# A minibinder on the helical surface of a nicotinate-nucleotide adenylyltransferase

The surface covered by the binder was formed by two helical stretches and their adjoining loops, with hydrophobic side chains in the middle and charged and polar ones around the rim. It belonged to a probable nicotinate-nucleotide adenylyltransferase from Planctomycetaceae. Every structure and binding outcome described here was computed rather than measured.

Target sequence: MPGDEKNVMKLGIYGGTFDPVHLGHLILAESVCEQLSLDEVWFVPAFQNPHKMGRATTPPKARMEMLRFAISGNPRFRLCDLEIKRKGHSYTFETLQAIQELHLDAEKYLLIGADSLTDFPNWREPETILSLAKLVAVNRGRSPAVIPEYLEPSQVCLLEMPAIDISATEIRNRCEAGQSIRYLTPRSVELYISANQLYKPSPEESETT

The starting minibinder, 71 residues long: MTKQEIKELFRDVIKAYKAAKGASATDEKARNGFFNLFKKFGESDFANDVIDAFIILWLEEAVEAVKKANQ

Structure prediction before any mutation:
């Protein structure tokens, strides 16, 4: 009986702004899911971008819809709206506590980019995070990744994937410039962006249309 | 999928597509019509591929409608 409460569920937790979700995210999630034999990966979009540099974050509804289009064809991937429903600051420790209450016996794996390991001690309540989940640090196009001194080997998995350098910022920039984003996102996400005119050129750059 | 489940899938996805025709990409009824099919058929890779194909058809129509509106 898959999903029986007697079995320990291995649950990947993948937080991000996903503005937009792209193939780099999906390939990372699939690779980790396969390498660690995870039962599910939950994509957890942030309510707002915690970094206030640059443009305003695309509204949560649009980011959730793009995620739903991107992951709906994968039976192992789920959309988790806990951070959007909670609103305000999207702190990972609160999300993990909420997931713990839903799945008391799940083994939780927090998927982060390897470049986030340096900043992890500055997150809110990092020791609470480590008590609730094992970190999975994934190298997404920069090599090599190194486990910082502050982590015990049992607290982190360092995983490798192909060097894939796709970023949401570059996708947004290409949309603003009228450049193709084909093959950077699933086709449905590309069409959603176009149909909703997301990431439009700035007023100065749109003068020629 | 059983033969019966395949018949139900195509019936339901065609129904969802017909209901979504002409809707914008932000129309919640149209979107939910498709996404509810993933809940019903989501354990099947084949079913998910079929549902995705019809979502793409709908979204391509929505893109064309926006292009016409901007002309």
């Amino acid at each position: 009986m898959p999903g029986d409460e007697k079995n320990v569920m291995k649950l990947g937790i993948y937080g991000g702004t996903f503005d937009p979700v792209h193939l780099g995210h999906l390939i990372l999630a699939e690779s980790v899911c396969e390498q660690l034999s995870l039962d599910e990966v939950w994509f957890v979009p942030a309510f707002q971008n915690p970094h206030k540099m640059g443009r305003a974050t695309t509204p949560p509804k649009a980011r959730m819809e793009m995620l739903r289009f991107a992951i709906s064809g994968n039976p192992r991937f789920r959309l988790c709206d806990l951070e959007i429903k909670r609103k305000g600051h999207s702190y990972t420790f609160e999300t993990l506590q909420a997931i713990q209450e839903l799945h008391l016996d799940a083994e939780k794996y927090l998927l982060i980019g390897a470049d986030s390991l340096t900043d992890f001690p500055n997150w809110r309540e990092p020791e609470t995070i480590l008590s609730l989940a094992k970190l999975v640090a994934v190298n997404r196009g920069r090599s090599p990744a190194v486990i910082p001194e502050y982590l015990e080997p049992s607290q982190v998995c360092l995983l490798e994937m192909p060097a894939i350098d796709i970023s949401a910022t570059e996708i947004r920039n290409r949309c603003e410039a009228g450049q193709s984003i084909r093959y950077l996102t699933p086709r449905s996400v590309e069409l959603y962006i176009s149909a909703n005119q997301l990431y439009k050129p700035s007023p100065e750059e749109s003068e020629t249309t | 999928m059983t033969k019966q489940e395949i018949k139900e899938l195509f019936r339901d996805v065609i129904k969802a597509y017909k209901a979504a025709k002409g809707a914008s990409a932000t129309d919640e009824k149209a979107r939910n019509g498709f996404f509810n099919l993933f809940k019903k058929f989501g354990e099947s890779d084949f079913a998910n591929d079929v549902i995705d194909a019809f979502i793409i058809l709908w979204l391509e129509e929505a893109v064309e409608a926006v292009k016409k509106a901007n002309q």

The binder's second helix lay against target Lys61, Glu65, Arg68, Phe69 and the loop at Ser72 and Gly73. Its third helix also reached Phe69 and ran along the target from Arg187 to Gln197. Each candidate was made from the running best, initially this starting design.

## The contact faces of helices 2 and 3

The first candidate combined Asp45Gly, Asp52Leu, Ile55Tyr and Ile56Trp in helix 3. Neither aspartate had a steady partner, whereas Ile55 rested on target Phe69 and Ile56 on target Arg187 and Leu191. Benchmarked against the running best, the variant ranked far lower for predicted binding. It could not be placed reliably on the target. The large aromatics may have crowded the interface, but no single mutation could be blamed.

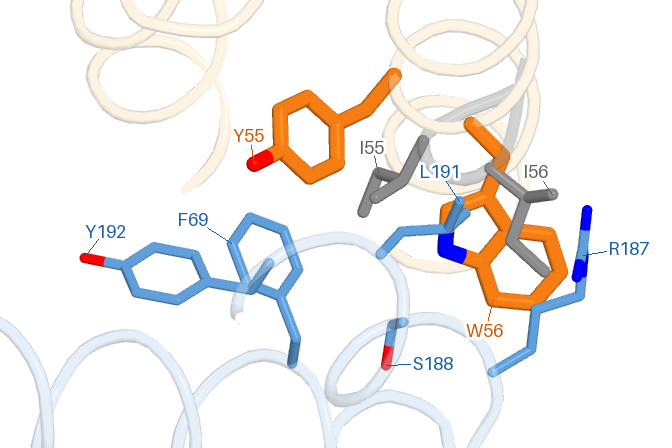
Ile56Trp and Ile55Tyr, with old side chains in gray, new ones in orange, and target Phe69, Arg187, Ser188, Leu191 and Tyr192 in blue. Each close-up shows one of several predicted models, with close polar atoms joined by dashes; the text goes by what most predictions agree on, which may be fewer bonds.

Phe35Val replaced a helix 2 ring that lay against target Arg68 and Phe69. Binding dropped steeply, according to the model, and no dependable pose emerged. A short, branched valine probably could not cover the surface that the ring had occupied.

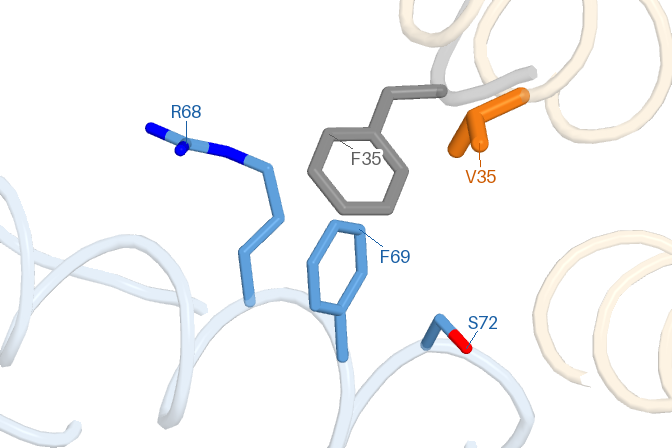
Phe35Val beside target Arg68, Phe69 and Ser72.

Val63Ile added one carbon to a helix 3 side chain nestled among target Leu191, Ser194 and Ala195. Under this mutation, predicted affinity went down sharply. The binder's placement became uncertain, and so large a response to so small an addition suggested a site with little spare room.

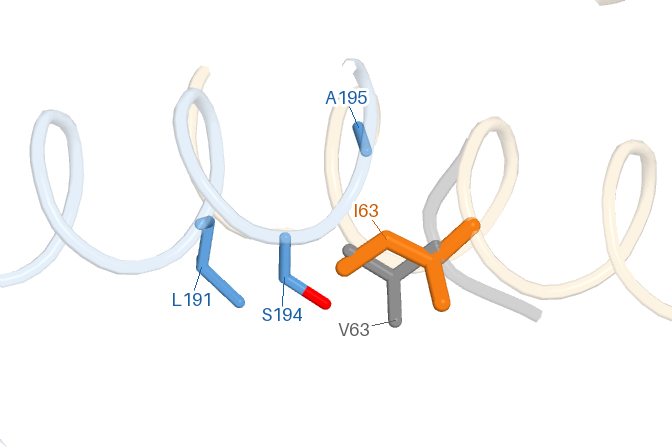
Val63Ile among target Leu191, Ser194 and Ala195.

Ile56Gln put an amide on helix 3 where isoleucine had leaned on target Arg187 and Leu191. In this variant, the modelled association was much weaker than in the running best. There was no trustworthy pose to inspect, but a polar group would plausibly be a poor cover for leucine and the aliphatic stem of arginine.

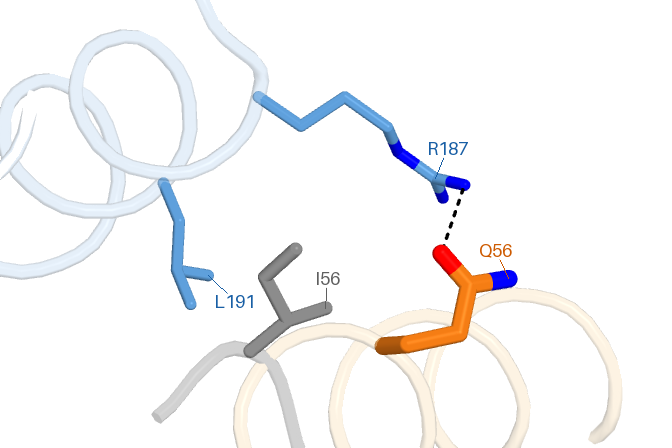
Ile56Gln opposite target Arg187 and Leu191.

Asn48Asp introduced a negative charge early in helix 3, where asparagine sat against target Gly73. The prediction was greatly reduced binding, with no well-defined complex. Aspartate has nearly the same shape but cannot donate a side-chain hydrogen bond, so it may have been ill suited to the backbone carbonyls of the target loop.

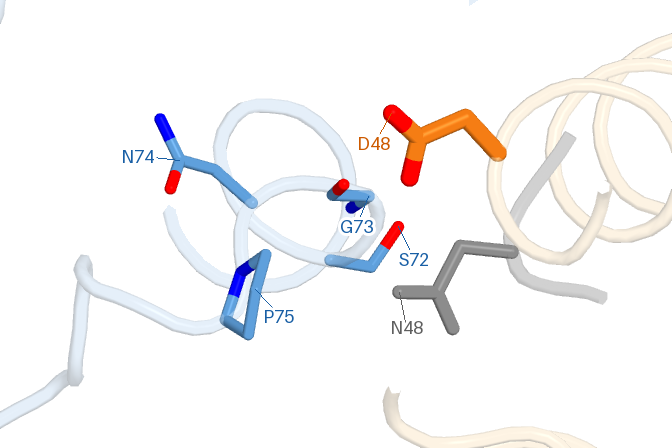
Asn48Asp beside target Ser72, Gly73, Asn74 and Pro75.

Ile55Phe exchanged the helix 3 isoleucine touching target Phe69 for an aromatic residue. Relative to the running best, it was expected to bind far worse. No settled arrangement was found. Two phenyl rings can pack well together, but here a rigid ring may not have fitted the space available.

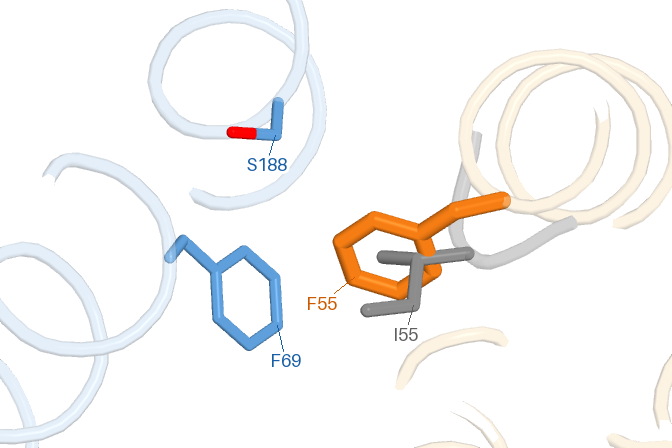
Ile55Phe with target Phe69 and Ser188.

Val63Ser placed a small hydroxyl side chain where valine met target Leu191, Ser194 and Ala195. Set against the running best, it ranked far lower for predicted binding and gave no reliable pose. Serine presumably left the hydrophobic site underfilled. Together with the isoleucine result, this suggested a narrow preference for something of valine's size and character.

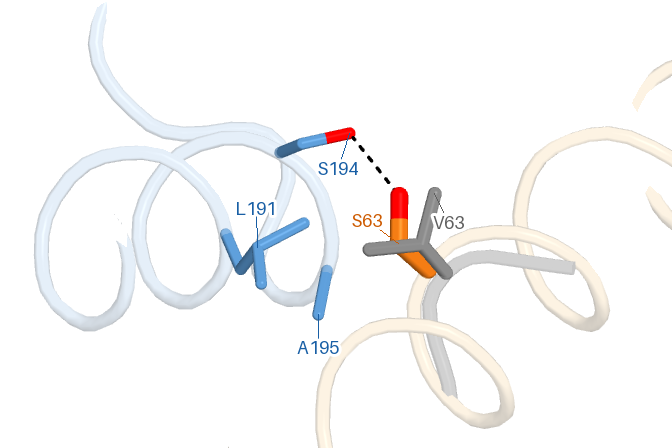
Val63Ser among target Leu191, Ser194 and Ala195.

## The loops and the charged rim

Gly42Val added a side chain in the loop between helices 2 and 3, where glycine only grazed target Pro75. Modelled binding fell a long way, and the binder lost its defined position. Such a marginal contact did not explain the result, although the turn may have needed backbone angles that glycine adopts more easily than valine.

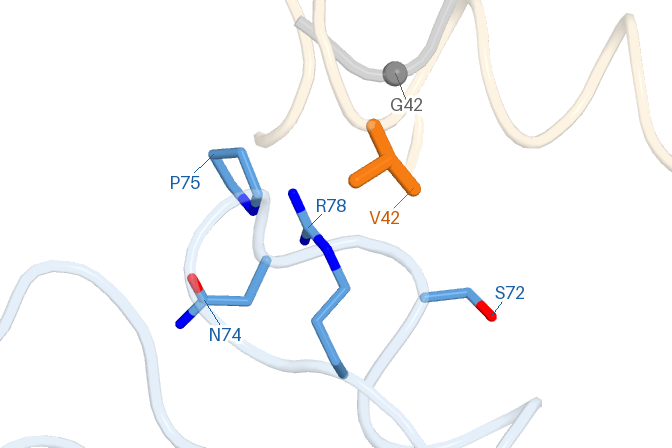
Gly42Val, with the variant laid onto the earlier design's pose, near target Ser72, Asn74, Pro75 and Arg78.

Glu28Lys, still made on the starting design, reversed the charge of a helix 2 residue that formed a salt bridge with target Lys61. Under this mutation, predicted affinity went up greatly. Lys28 had no steady partner in this structure, while binder Arg31 gained packing against target Arg68. The contacts did not fully explain the improvement, but releasing the salt bridge may have let the helix settle more favorably. This candidate became the running best.

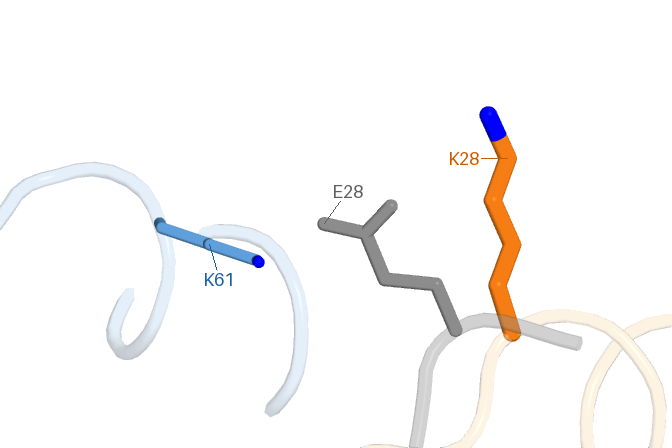
Glu28Lys near target Lys61.

Ala25Ser added a hydroxyl in the loop before helix 2, where alanine lightly brushed target Phe69, Tyr192, Ala195 and Asn196. The computed association was weaker than in the running best. Ser25 did form a hydrogen bond with target Asn196, but this perhaps failed to repay the cost of taking a hydroxyl out of water in a partly nonpolar corner.

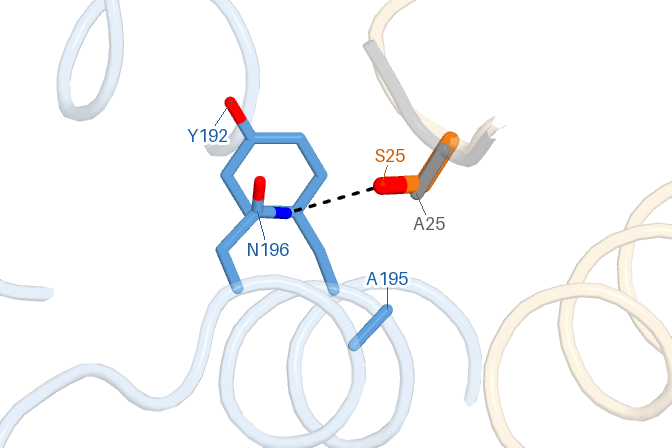
Ala25Ser beside target Tyr192, Ala195 and Asn196.

Ala25Lys put a long, charged side chain in place of the same lightly contacting alanine. The prediction was a large reduction in binding. Lys25 lay against target Ala195 without finding a salt-bridge partner. Both replacements were consistent with a position that preferred something small and nonpolar, and Ala25 stayed.

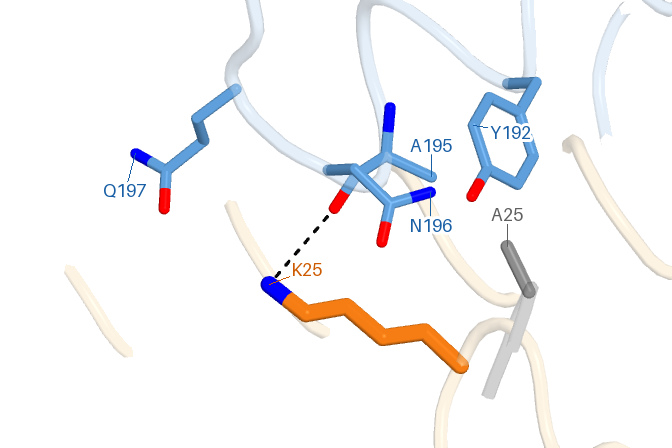
Ala25Lys beside target Tyr192, Ala195, Asn196 and Gln197.

## Around target Phe69 and Glu65

Ile55Met exchanged the branched helix 3 side chain on target Phe69 for an unbranched one. Relative to the running best, it was predicted to bind about equally well. Methionine kept the Phe69 contact, probably because a flexible hydrophobic chain could adapt where phenylalanine had not. Ile55 was retained.

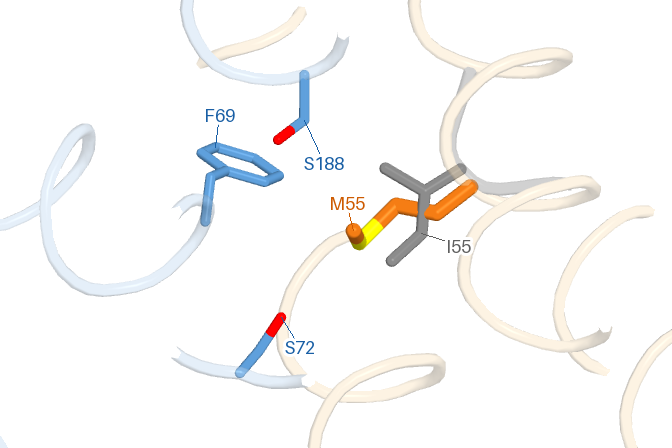
Ile55Met with target Phe69, Ser72 and Ser188.

Arg31Gln removed a positive charge from helix 2. The arginine had packed against target Glu65 and Arg68, forming a salt bridge with the former while holding its charge close to the latter. Benchmarked against the running best, the variant ranked higher for predicted binding. Gln31 hydrogen-bonded to Glu65 and lay against both it and target Phe69. The likely benefit was keeping a polar link without repulsion from Arg68, and the mutation was carried forward with Glu28Lys.

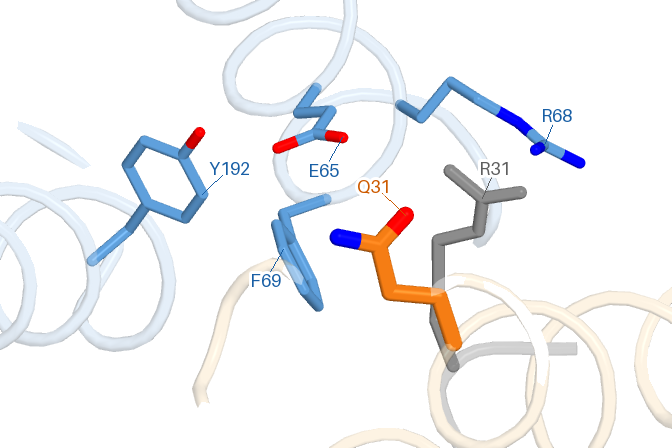
Arg31Gln among target Glu65, Arg68, Phe69 and Tyr192.

The next candidate combined Lys7Arg, Thr26Asn, Phe38His and Ile56Val. Lys7 in helix 1 had no steady target contact, and the loop residue Thr26 rested on target Tyr192. Phe38 in helix 2 covered target Ser72 and Gly73, while Ile56 met target Arg187 and Leu191. Binding rose, according to the model, and all four mutations entered the running best.

Asn26 now made hydrogen bonds to target Glu65, Tyr192 and Asn196, linking the two helical stretches. His38 preserved the ring packing and added hydrogen bonds to the Ser72 side chain and the backbone of Ser72 and Gly73. Val56 kept isoleucine's partners, Arg7 remained without one, and binder Asn32 lost a hydrogen bond to target Arg68. The new polar contacts offered a plausible explanation, though none of these mutations was tested alone.

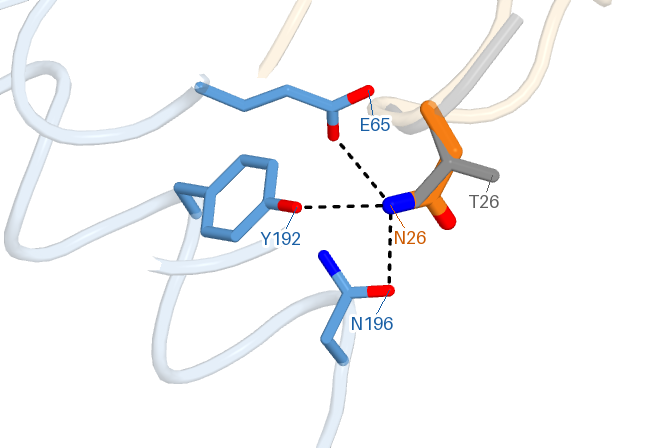
Thr26Asn with target Glu65, Tyr192 and Asn196.

## Around target Tyr192 and Asn196

Leu59Phe enlarged a central helix 3 residue seated against target Phe69, Ser188 and Leu191. Under this mutation, predicted affinity went down. The ring kept those partners and also reached target Tyr192, but binder Trp58 came away from Phe69 and binder His38 lost its hydrogen bond to the backbone of target Ser72. The extra bulk seemed to gain local contact at the expense of the wider fit, and Leu59 stayed.

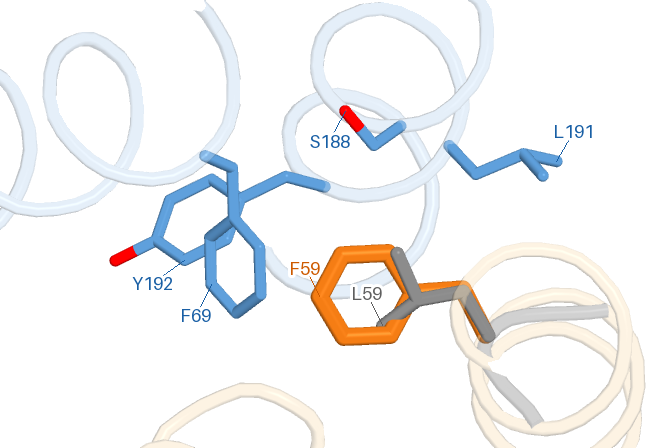
Leu59Phe among target Phe69, Ser188, Leu191 and Tyr192.

Asn26His, Lys28Asn, Gly42Trp and Ile55Tyr came together. In the running best, Asn26 bonded to target Glu65, Tyr192 and Asn196, and Lys28 had by now formed a salt bridge with Glu65. Gly42 skimmed target Pro75, and Ile55 touched target Phe69. In this variant, the modelled association was much weaker.

His26 kept the Asn196 bond but not those to Glu65 and Tyr192; its backbone bonded to target Lys61, which also became the partner of Asn28. Trp42 found no steady contact, and Tyr55 met target Phe69 and Ser188. Binder Phe34 and His38 gained contact with Phe69, but His38 lost its bond to the target Ser72 backbone, and binder Gln31 lost its Glu65 hydrogen bond and Phe69 packing. The combination probably suffered from dismantling the network around Glu65, and it was not kept.

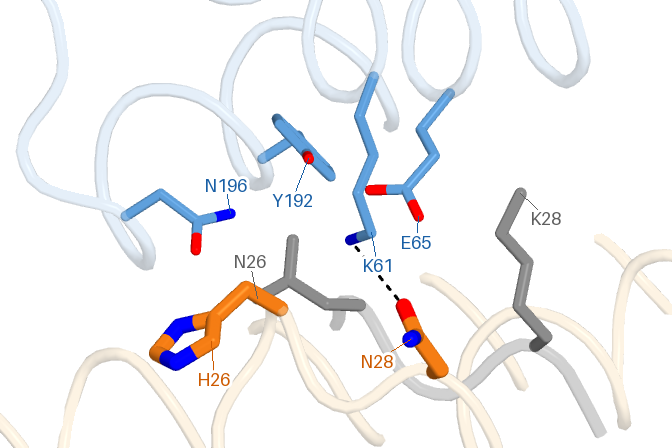
Asn26His and Lys28Asn with target Lys61, Glu65, Tyr192 and Asn196.

Another candidate carried Ala25Leu, Asn26Glu, Asn48Asp and Ile55Leu. Ala25 had sat lightly by target Tyr192 and its neighbors, next to the hydrogen bonds of Asn26. Asn48 had packed against target Gly73 and bonded to its backbone, and Ile55 had rested on target Phe69. The prediction was greatly reduced binding.

Leu25 lay against target Tyr192 and Ala195, and Leu55 kept the Phe69 contact. Glu26 still bonded to target Tyr192 and Asn196 but brought a negative charge close to target Glu65, while Asp48 scarcely reached Gly73. Binder His38 lost its hydrogen bonds to target Ser72, binder Gln31 lost packing against Glu65, and binder Lys28 came near the like charge of target Arg68. The new carboxylates were plausible causes, especially as Asn48Asp alone had fared poorly in the starting design. The running best was unchanged.

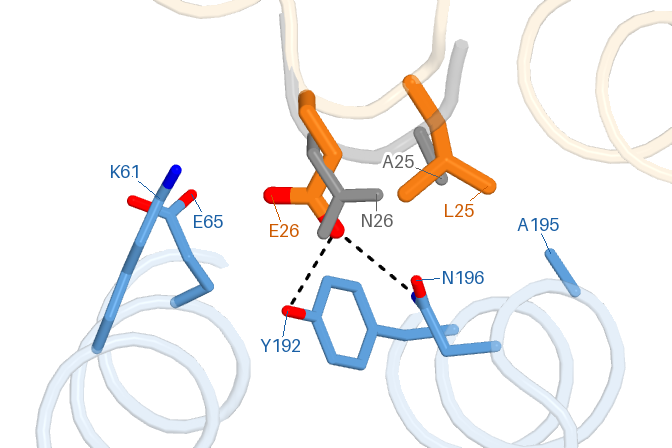
Asn26Glu and Ala25Leu with target Lys61, Glu65, Tyr192, Ala195 and Asn196.

Asn26Met, Ile55Lys, Leu59Val and Val63Trp altered the loop's link to target Glu65, Tyr192 and Asn196, along with the helix 3 residues covering target Phe69, Ser188, Leu191, Ser194 and Ala195. Relative to the running best, this candidate was expected to bind far worse. No credible pose was obtained, and it was set aside. Lost hydrogen bonds, a charge beside Phe69, a gap at position 59 and crowding at position 63 could each have contributed.

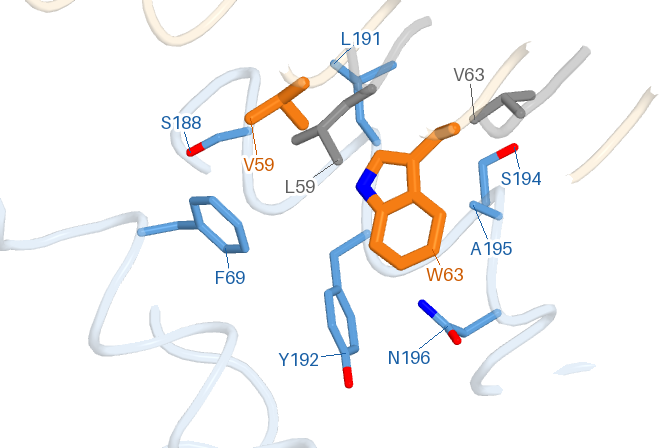
Val63Trp and Leu59Val against a target surface including Phe69, Ser188, Leu191, Ser194 and Ala195.

## The interface as a whole

The best design overall carried Lys7Arg, Thr26Asn, Glu28Lys, Arg31Gln, Phe38His and Ile56Val. It ranked far above the start for predicted binding, and its interface was modelled with confidence.

Its sequence: MTKQEIRELFRDVIKAYKAAKGASANDKKAQNGFFNLHKKFGESDFANDVIDAFIVLWLEEAVEAVKKANQ

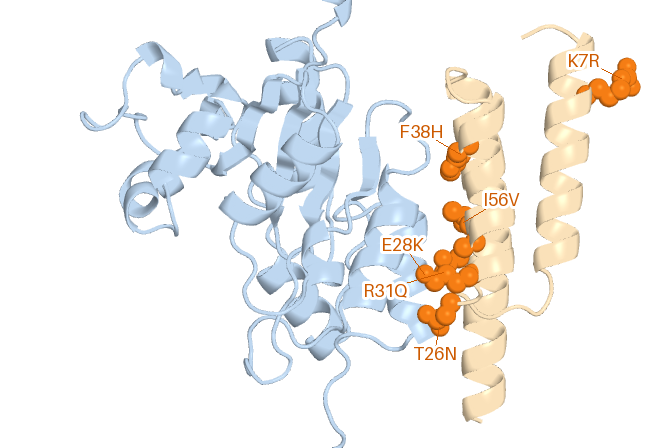
The whole final complex, with the target in pale blue, the binder in pale orange and the side chains that differ from the start as orange spheres.

At the center, the predictions favored a closely fitted hydrophobic surface over target Phe69 and Leu191. On the binder, that meant an aromatic ring at position 35, isoleucine or methionine at 55, isoleucine or valine at 56, leucine at 59 and valine at 63. Binder Trp58 and Val66 extended the packing and Glu60 paired with target Arg187, although these positions were never varied.

At the rim, the predictions favored side chains able to donate hydrogen bonds: Gln31 toward target Glu65, and Asn48 toward the backbone of target Gly73. Binder Asn26, spanning target Glu65, Tyr192 and Asn196, and binder His38, on the target's Ser72 loop, fitted that pattern but arrived as part of a group. Lysine was strongly preferred to glutamate at binder position 28, and the binder's loops fared best with small Ala25 and Gly42.

The predictions argued against extra bulk at binder positions 55, 59 and 63, polar replacements at 56 and 63, and acidic side chains at 28, 48 and possibly 26. An individual salt bridge or added contact was an unreliable guide to predicted binding, which appeared to depend more on how well each side chain suited its whole neighborhood.